The target is 50S ribosomal protein L24 from Flavobacteriales.

Target sequence: MSTIIIGNIHENIKCESFKDPETGRIRVRPLKGQGLPTNLLIECSSKERMAHLEGTKFITENVKVCKKTDGRVYLRAKDQKITKIM

Starting antibody Fv, numbered sequentially along each chain: VH: QVQLVESGGGVVRPGRSLRLSCAASGFLLDAYNMNWVRQAPGKGLEWVAYISLDGNNKYYRDSVKGRFTISRDDSKNTLYLQMNSLRTEDTAVYYCARKNWAVVGLVYVESGLDVWGLGTTVTVSS VL: DIVMTQSPLSLSVTPGEPASISCRSSQSLVNSYGVNLLDWYLQKPGHSPQLLIYLASKRFSGVPDRFSGSGSGTEYTLKISRVEAEDVGVYYCMQSLQWPLTFGQGTKLEIK

Predicted complex (target, then binder):
Amino acid sequence: MSTIIIGNIHENIKCESFKDPETGRIRVRPLKGQGLPTNLLIECSSKERMAHLEGTKFITENVKVCKKTDGRVYLRAKDQKITKIM
Amino acid sequence: QVQLVESGGGVVRPGRSLRLSCAASGFLLDAYNMNWVRQAPGKGLEWVAYISLDGNNKYYRDSVKGRFTISRDDSKNTLYLQMNSLRTEDTAVYYCARKNWAVVGLVYVESGLDVWGLGTTVTVSS
Amino acid sequence: DIVMTQSPLSLSVTPGEPASISCRSSQSLVNSYGVNLLDWYLQKPGHSPQLLIYLASKRFSGVPDRFSGSGSGTEYTLKISRVEAEDVGVYYCMQSLQWPLTFGQGTKLEIK
């Protein structure tokens, strides 16, 4: 069974923008195969996220596994930064 | 609204094949580990197969191993179960089910099967 | 395989009275982080199963607070403080510690 530790840092995580079918908003998620569940959304710059077409791929320097006060787990991009790749 | 809908069940003779589909709506399938669970007529629940969200880990109950293949096509938001060399003991209603996630302290773990489909009936009879 | 044994297998309850269902596992269901990997499901007549309790004691969204789960290690209990007509069905425990995932035999709850 899969287990993720809150507070851990994951380096060089590739991610993509997508339209969340539940909310209709553009969000960012990690790409598959990097040891992170793809339902963990990446908190990152909305300017950079919204500057590109849906489905654009990015890389982060790292992400930290975080938990909100309401219990929701998410990933925080270092410096809110995502960098477009192909 | 979050939903799973199975299809592809039917009546077949032993030794034949069927392919079950499970269409997800209201959520992205690729964010979740997915399962097939079956229930023979008048019997209890029996886990059949599991596939990880990245597709890299698959597990099967022993009685179907080598005959059944679980797969996912995340571009179609659909889970599959390919059932080969069917036997009469495979007769059941087949459900797909989503494995949820939960936080316990500093640990984020797989939790309960929180979304179930309506089921599709497979009958293997001579 | 981890064997899950439910008790009783059948239960007939007067409306408004409590009910208790036991689930025993052939080995501990506690993972290396101290989490009990045991869930409870209800299957109402003619319906798909639905999640009631996850991780031994956590109520799933929308489940009435008259349902509670407890236990650790190899022994777990589902309690209904006051049974209602809508609680009729078959209750299953399931372990998620080891492959294959395994269910208990089920407990059929009926109204007297």
């Amino acid at each position: 069974m899969s287990t993720i530790i809150i507070g851990n840092i994951h380096e060089n995580i590739k991610c993509e923008s997508f339209k969340d079918p539940e909310t209709g908003r553009i969000r960012v998620r990690p790409l598959k195969g990097q040891g992170l569940p793809t339902n963990l959304l990446i908190e990152c710059s909305s300017k950079e996220r919204m500057a590109h077409l849906e489905g654009t791929k990015f890389i982060t320097e790292n992400v930290k596994v975080c938990k909100k006060t309401d219990g929701r787990v998410y990933l925080r991009a270092k410096d809110q930064k995502i960098t477009k790749i192909m | 609204q979050v939903q799973l809908v199975e299809s592809g069940g039917g009546v077949v003779r032993p030794g034949r094949s069927l392919r079950l589909s499970c269409a997800a709506s209201g959520f992205l399938l690729d964010a979740y580990n997915m399962n097939w669970v079956r229930q023979a007529p008048g019997k209890g629940l029996e886990w059949v197969a599991y596939i990880s969200l990245d597709g890299n880990n698959k597990y099967y109950r022993d009685s179907v191993k080598g005959r059944f293949t679980i797969s996912r096509d995340d571009s179609k938001n659909t889970l599959y179960l390919q059932m080969n060399s069917l036997r009469t003991e495979d007769t059941a209603v087949y459900y797909c089910a989503r494995k949820n996630w939960a936080v316990v302290g500093l640990v984020y773990v797989e939790s309960g099967l929180d979304v179930w489909g309506l089921g599709t009936t497979v009958t293997v009879s001579s | 395989d981890i064997v899950m044994t439910q008790s009783p297998l059948s239960l007939s309850v007067t409306p408004g009275e409590p009910a208790s269902i036991s689930c025993r596992s052939s080995q501990s269901l506690v993972n290396s982080y101290g989490v009990n990997l045991l869930d409870w499901y209800l299957q109402k007549p003619g319906h798909s199963p639905q999640l009631l309790i996850y991780l031994a004691s956590k109520r799933f969204s929308g489940v009435p607070d008259r349902f509670s789960g407890s236990g650790s290690g190899t022994e777990y209990t589902l309690k209904i403080s006051r049974v209602e007509a809508e609680d009729v069905g078959v209750y299953y425990c399931m372990q998620s510690l080891q492959w294959p995932l395994t269910f208990g035999q089920g407990t059929k709850l009926e109204i007297k």

All structures here are modeled, and every verdict on binding is a prediction from those models, not a measurement.

## Mutant 1: VH G26W

Q: What happens when VH G26W replaces a CDR-H1 glycine with tryptophan?

A: Predicted affinity is about the same, so the starting design remains the current lead. Glycine only grazes target E22, and tryptophan does no more despite its size.

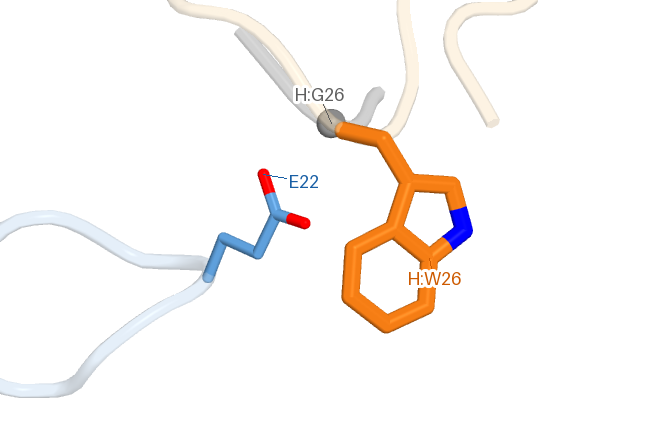
VH G26W beside target E22, with the old side chain gray, the new one orange and the target's residues blue. Dashes in these pictures mark polar contacts in a single prediction; the description keeps to bonds found in a majority of the models.

## Mutant 2: VH V103A and L106N

Q: How does CDR-H3 respond to trading two hydrophobic side chains through VH V103A and L106N?

A: The pair ranks higher and becomes the current lead. VH V103 rests against target V73, whereas alanine only skims target I6, K67, G71 and V73. VH N106 gives up leucine's packing against target I6 but keeps the backbone-to-backbone hydrogen bond with it.

Elsewhere, the VH G105 backbone gains a hydrogen bond to target K67, and VH E110 loses its packing against target M1. The loop may settle more comfortably, but neither substitution can be credited alone.

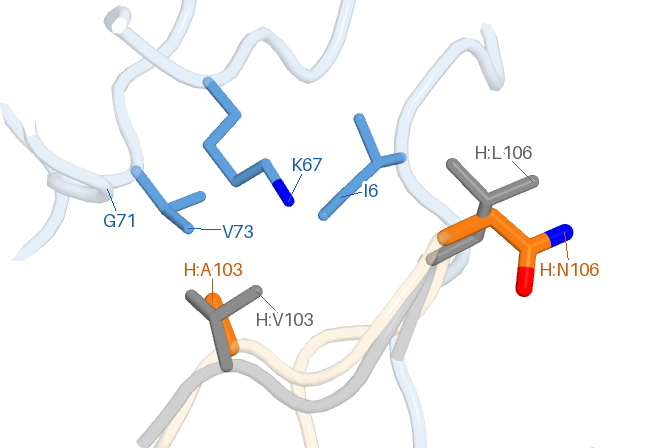
VH V103A and L106N with target I6, K67, G71 and V73.

## Mutant 3: VH L53D

Q: What does an acidic residue do in CDR-H2, as VH L53D?

A: It is computed to be favorable and is carried forward. Leucine's contact with target P37 gives way to a hydrogen bond from the VH D53 backbone to target K32. VH D54 also comes to lie against that lysine, while VH E110 loses contacts with target S2. An acidic loop plausibly suits the positively charged lysine, although VH D53 forms no salt bridge with it.

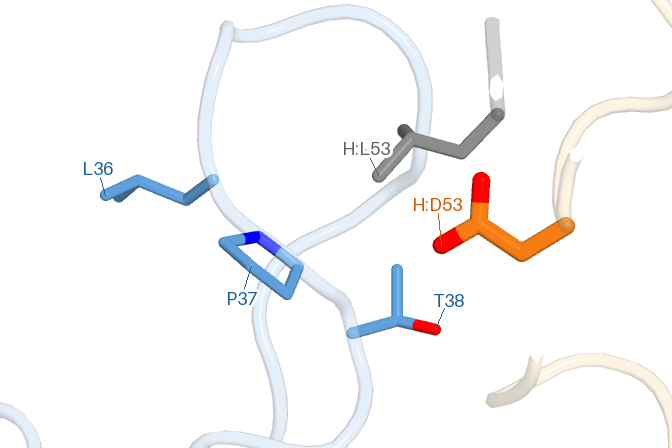
VH L53D with target L36, P37 and T38.

## Mutant 4: VH L28D and VL S96G

Q: How does an aspartate in CDR-H1, VH L28D, fare alongside VL S96G in CDR-L3?

A: This mutant scores below the current lead and is dropped. VH L28 nestles against target F18 and P21, and aspartate trades that nonpolar contact for a salt bridge with target R29. VL residue 96 only brushes target M1 either way.

VH E110 also gains hydrogen bonds to target S2, and VL L101 gains packing against target M1. Losing the leucine probably outweighs these gains, though the substitutions are not tested separately.

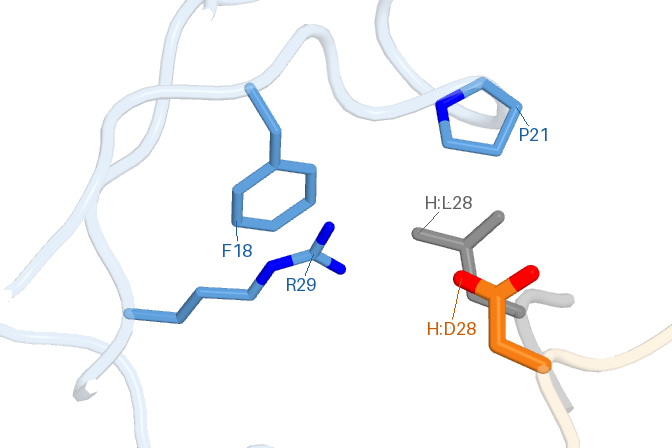
VH L28D with target F18, P21 and R29.

## Mutant 5: VH Y108L and VL Y33F

Q: What comes of replacing two tyrosines, with VH Y108L in CDR-H3 and VL Y33F in CDR-L1?

A: Predicted affinity is lower, and neither substitution is kept. VH L108 preserves the backbone pairing with target I4 and the packing against I4, L40 and V73. It loses tyrosine's contact with target P37 and hydrogen bond to N39. VL F33 still meets target T3 and I5.

VH Y32 and N100 pick up contacts with target N39, while VH R72 ends up near the like-charged target K32. The shorter side chain at VH 108 is the likelier culprit, but the pair cannot prove it.

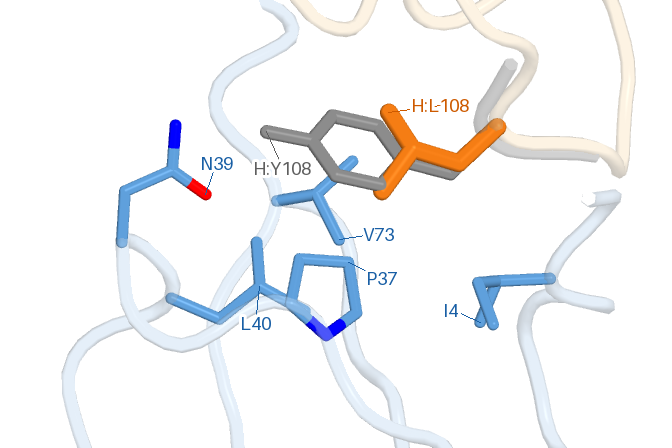
VH Y108L with target I4, P37, N39, L40 and V73.

## Mutant 6: VH G105D

Q: Does adding a charged side chain to CDR-H3 with VH G105D matter?

A: The ranking is essentially unchanged, and the current lead keeps glycine. Both residues hydrogen-bond to target K67 through their backbone, which may be why the side chain makes so little difference.

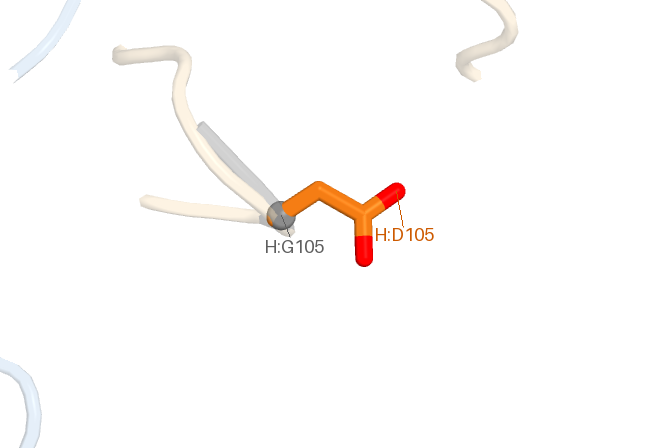
VH G105D, with no target residue close enough to be drawn.

## Mutant 7: VH N100H

Q: What is the effect of VH N100H, near the start of CDR-H3?

A: It scores above the current lead and takes its place. Neither asparagine nor histidine touches the target consistently. However, the VH A31 backbone gains a hydrogen bond to target N39, and VH Y32 settles against the same residue, while VH D30 and D54 lose packing against target K32. Any benefit seems indirect, perhaps through repositioning of neighboring loops.

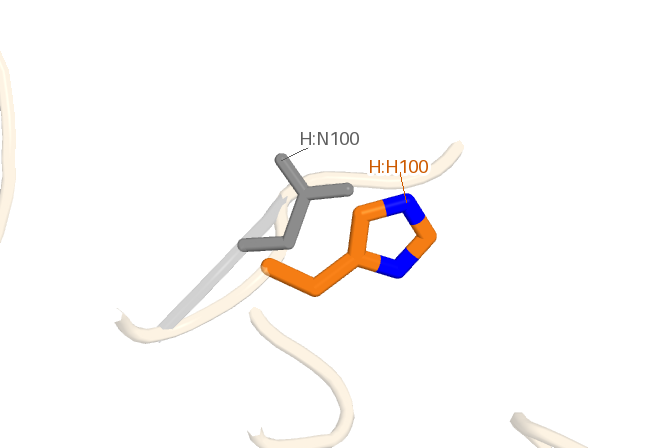
VH N100H, with no target residue near enough to appear.

## Mutant 8: VH W101Y

Q: How does a smaller aromatic residue perform in CDR-H3, as VH W101Y?

A: The substitution is computed to be unfavorable, so tryptophan stays. Its broad double ring lies against target S2, P37 and N39. Tyrosine keeps the P37 contact and hydrogen-bonds to S2, but no longer packs against S2 or N39. Covering this surface appears to be worth more than the new hydrogen bond.

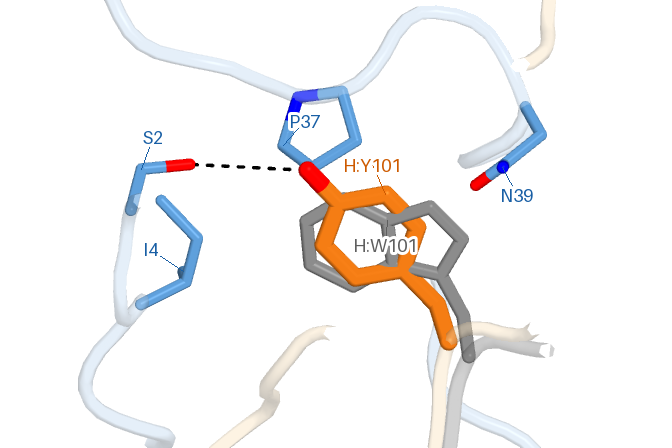
VH W101Y with target S2, I4, P37 and N39.

## Mutant 9: VH Y108D

Q: What if VH Y108D swaps the CDR-H3 tyrosine for aspartate?

A: Predicted affinity is far lower, and the mutant is discarded. In the current lead, VH Y108 pairs with the backbone of target I4, hydrogen-bonds to N39 and sits among I4, P37, L40 and V73. The mutant cannot be placed reliably on the target, so its contacts are unknown. A short, charged side chain would probably fill this hydrophobic site poorly and be costly to strip of water.

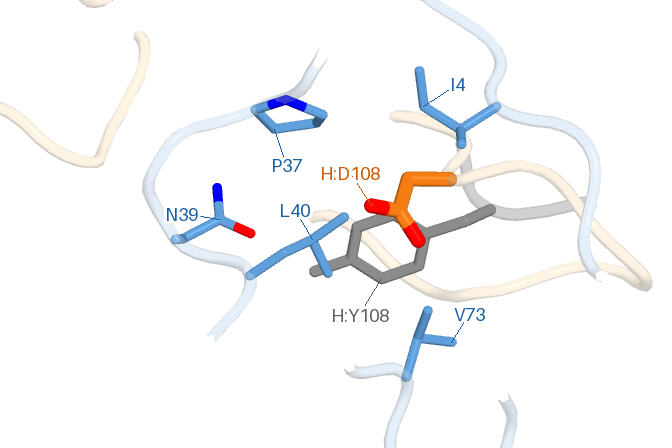
VH Y108D laid onto the current lead's pose, with target I4, P37, N39, L40 and V73.

## Mutant 10: VH V107I and Y108R

Q: What about a positive charge there, VH Y108R, together with VH V107I?

A: The pair ranks far lower and is set aside. In the current lead, VH V107 leans on target T3, next to tyrosine's largely nonpolar site. Again the modeled complex is too uncertain to read new contacts from. Valine to isoleucine is a mild change, so the charge at VH 108 is the stronger suspect, in line with the aspartate result.

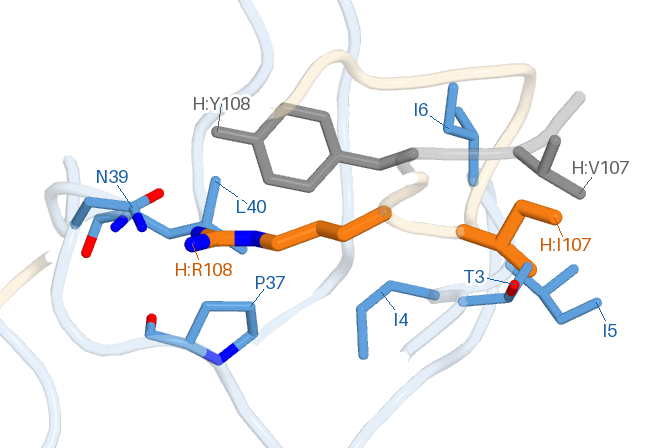
VH V107I and Y108R laid onto the current lead's pose, with target T3, I4, I5, I6, P37, N39 and L40.

## Mutant 11: VH G26I and VL Y33L

Q: How do two aliphatic substitutions, VH G26I and VL Y33L, work together?

A: They score about level with the current lead and are not adopted. VH G26 only skirts target P21 and E22, whereas isoleucine presses against E22 and forms a backbone-to-backbone hydrogen bond with it. VL L33 holds on to target T3 but loses I5. A gain and a loss may cancel, or both may be minor.

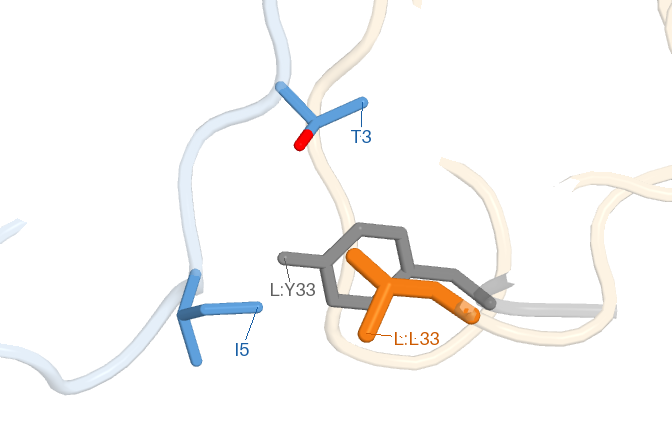
VL Y33L with target T3 and I5.

## Mutant 12: VH G26W

Q: What does VH G26W do now that the current lead carries VH L53D, N100H, V103A and L106N?

A: This time predicted affinity is higher, and the mutant becomes the current lead. Glycine and tryptophan both make only glancing contact with target P21 and E22, so the contacts do not explain the gain. The same substitution is neutral in the starting design, which suggests that its value depends on the surrounding sequence.

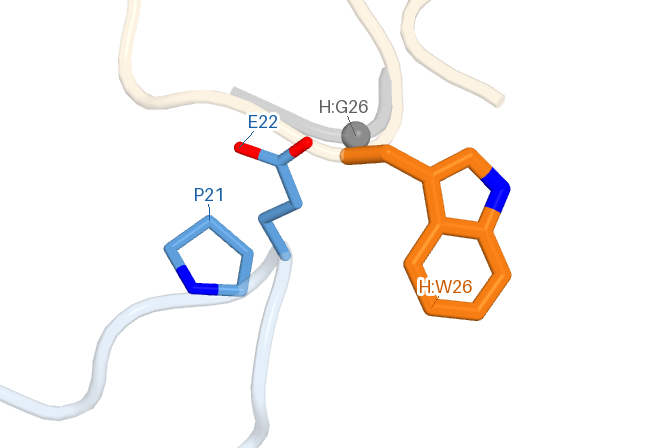
VH G26W with target P21 and E22.

## Mutant 13: VH W101Y and VL F60A

Q: How does VH W101Y fare when combined with VL F60A in CDR-L2?

A: The combination scores below the current lead, which stands. Tyrosine again keeps target P37 and hydrogen-bonds to S2, giving up tryptophan's packing against S2 and N39. VL residue 60 has no lasting target contact in either form. VH W101Y could account for the drop, given its earlier result alone.

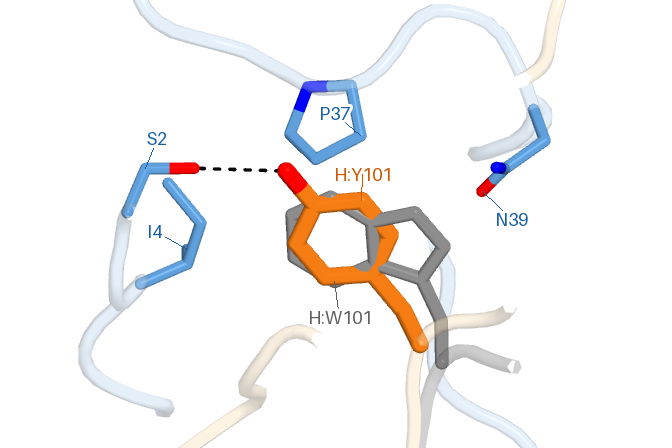
VH W101Y in the double mutant, with target S2, I4, P37 and N39.

## Mutant 14: VH W101E and V107L

Q: What follows from pairing VH W101E with VH V107L in CDR-H3?

A: The pair is computed to be strongly unfavorable and is not kept. Glutamate hydrogen-bonds to target N39 but loses all of tryptophan's packing against S2, P37 and N39. VH L107 contacts target T3 as valine does, while VL Y33 loses its hold on target I5. Removing the large ring is the likeliest cause, though the leucine may contribute.

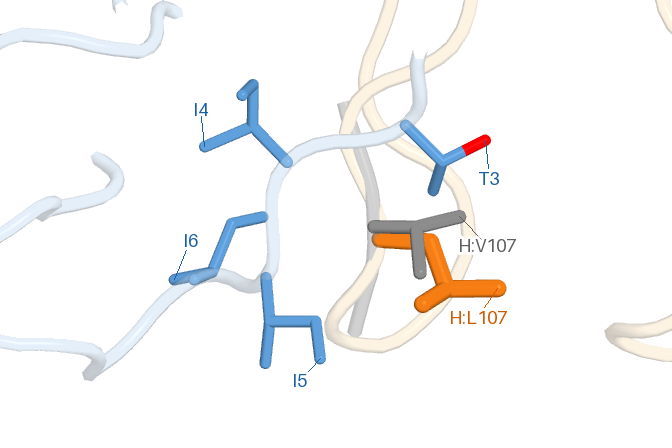
VH V107L with target T3, I4, I5 and I6.

## Mutant 15: VH W101Y

Q: How does VH W101Y do alone, with VH W26 in place?

A: It ranks lower, and tryptophan is retained. Of target S2, P37 and N39, tyrosine now engages only P37, with no hydrogen bond to S2. Since it falls short with or without that bond, reduced packing is the more consistent explanation.

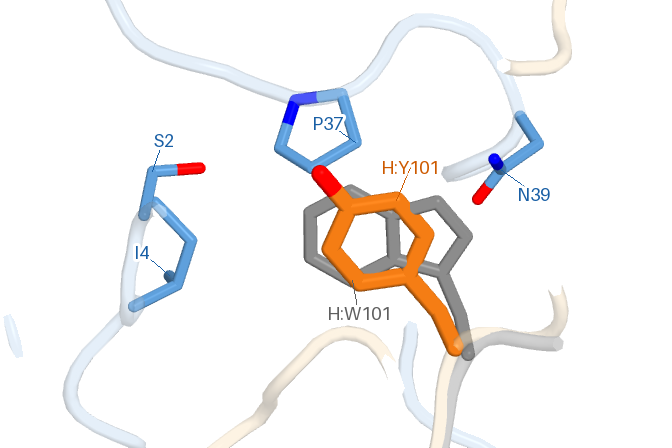
VH W101Y as a single substitution, with target S2, I4, P37 and N39.

## Mutant 16: VH N56S

Q: Does a smaller polar residue in CDR-H2, VH N56S, change anything?

A: Predicted affinity hardly moves, so the current lead is unchanged. Neither residue makes a persistent contact with the target, which fits the neutral result.

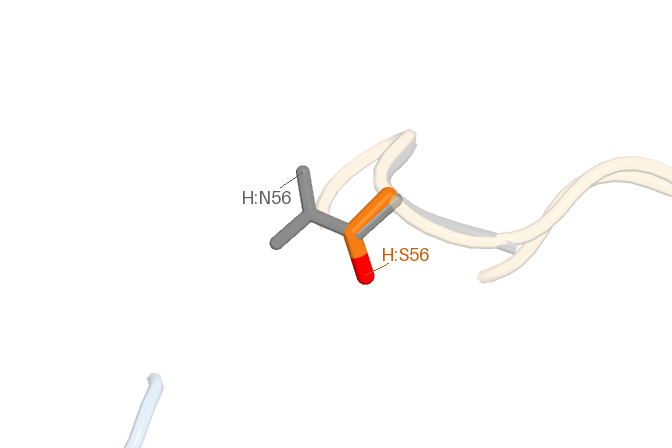
VH N56S, with no target residue within drawing range.

## What this target wants

The best design is mutant 12, which carries VH G26W, L53D, N100H, V103A and L106N with an unchanged VL. Its predicted affinity is far higher than the starting design's, and its interface is modeled with confidence.

Final sequence: VH: QVQLVESGGGVVRPGRSLRLSCAASWFLLDAYNMNWVRQAPGKGLEWVAYISDDGNNKYYRDSVKGRFTISRDDSKNTLYLQMNSLRTEDTAVYYCARKHWAAVGNVYVESGLDVWGLGTTVTVSS VL: DIVMTQSPLSLSVTPGEPASISCRSSQSLVNSYGVNLLDWYLQKPGHSPQLLIYLASKRFSGVPDRFSGSGSGTEYTLKISRVEAEDVGVYYCMQSLQWPLTFGQGTKLEIK

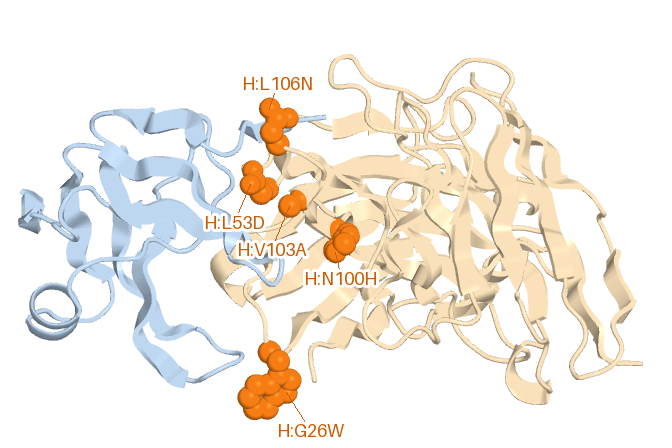
The final complex, with the target pale blue, the binder pale orange and the side chains that differ from the start as orange spheres.

The predictions favor two large aromatic residues in CDR-H3. Tyrosine at VH 108 covers target I4, P37, L40 and V73 while hydrogen-bonding to N39, and tryptophan at VH 101 spans target S2, P37 and N39. The backbones of VH 106 and 108 pair with target I6 and I4. VH V107 and V109, with VL Y33 and W99, add packing along the target's N-terminal stretch.

Around this core, the predictions favor a hydrophobic residue at VH 28 for target F18 and P21, and acidic residues near the target's positive charges. VH D30 forms a salt bridge with target R29, and framework VH D74 forms one with target K32, which the VH D53 backbone also reaches. VH A31 and Y32 flank target N39. VH A103 and N106 are favored as a pair, and VH H100 and W26 help in this background without a clear direct contact.

The changes to avoid, by these predictions, are smaller or charged residues at VH 101 and 108, and probably aspartate at VH 28. Wherever a mutant trades packing at these positions for a new hydrogen bond or salt bridge, its predicted affinity is lower.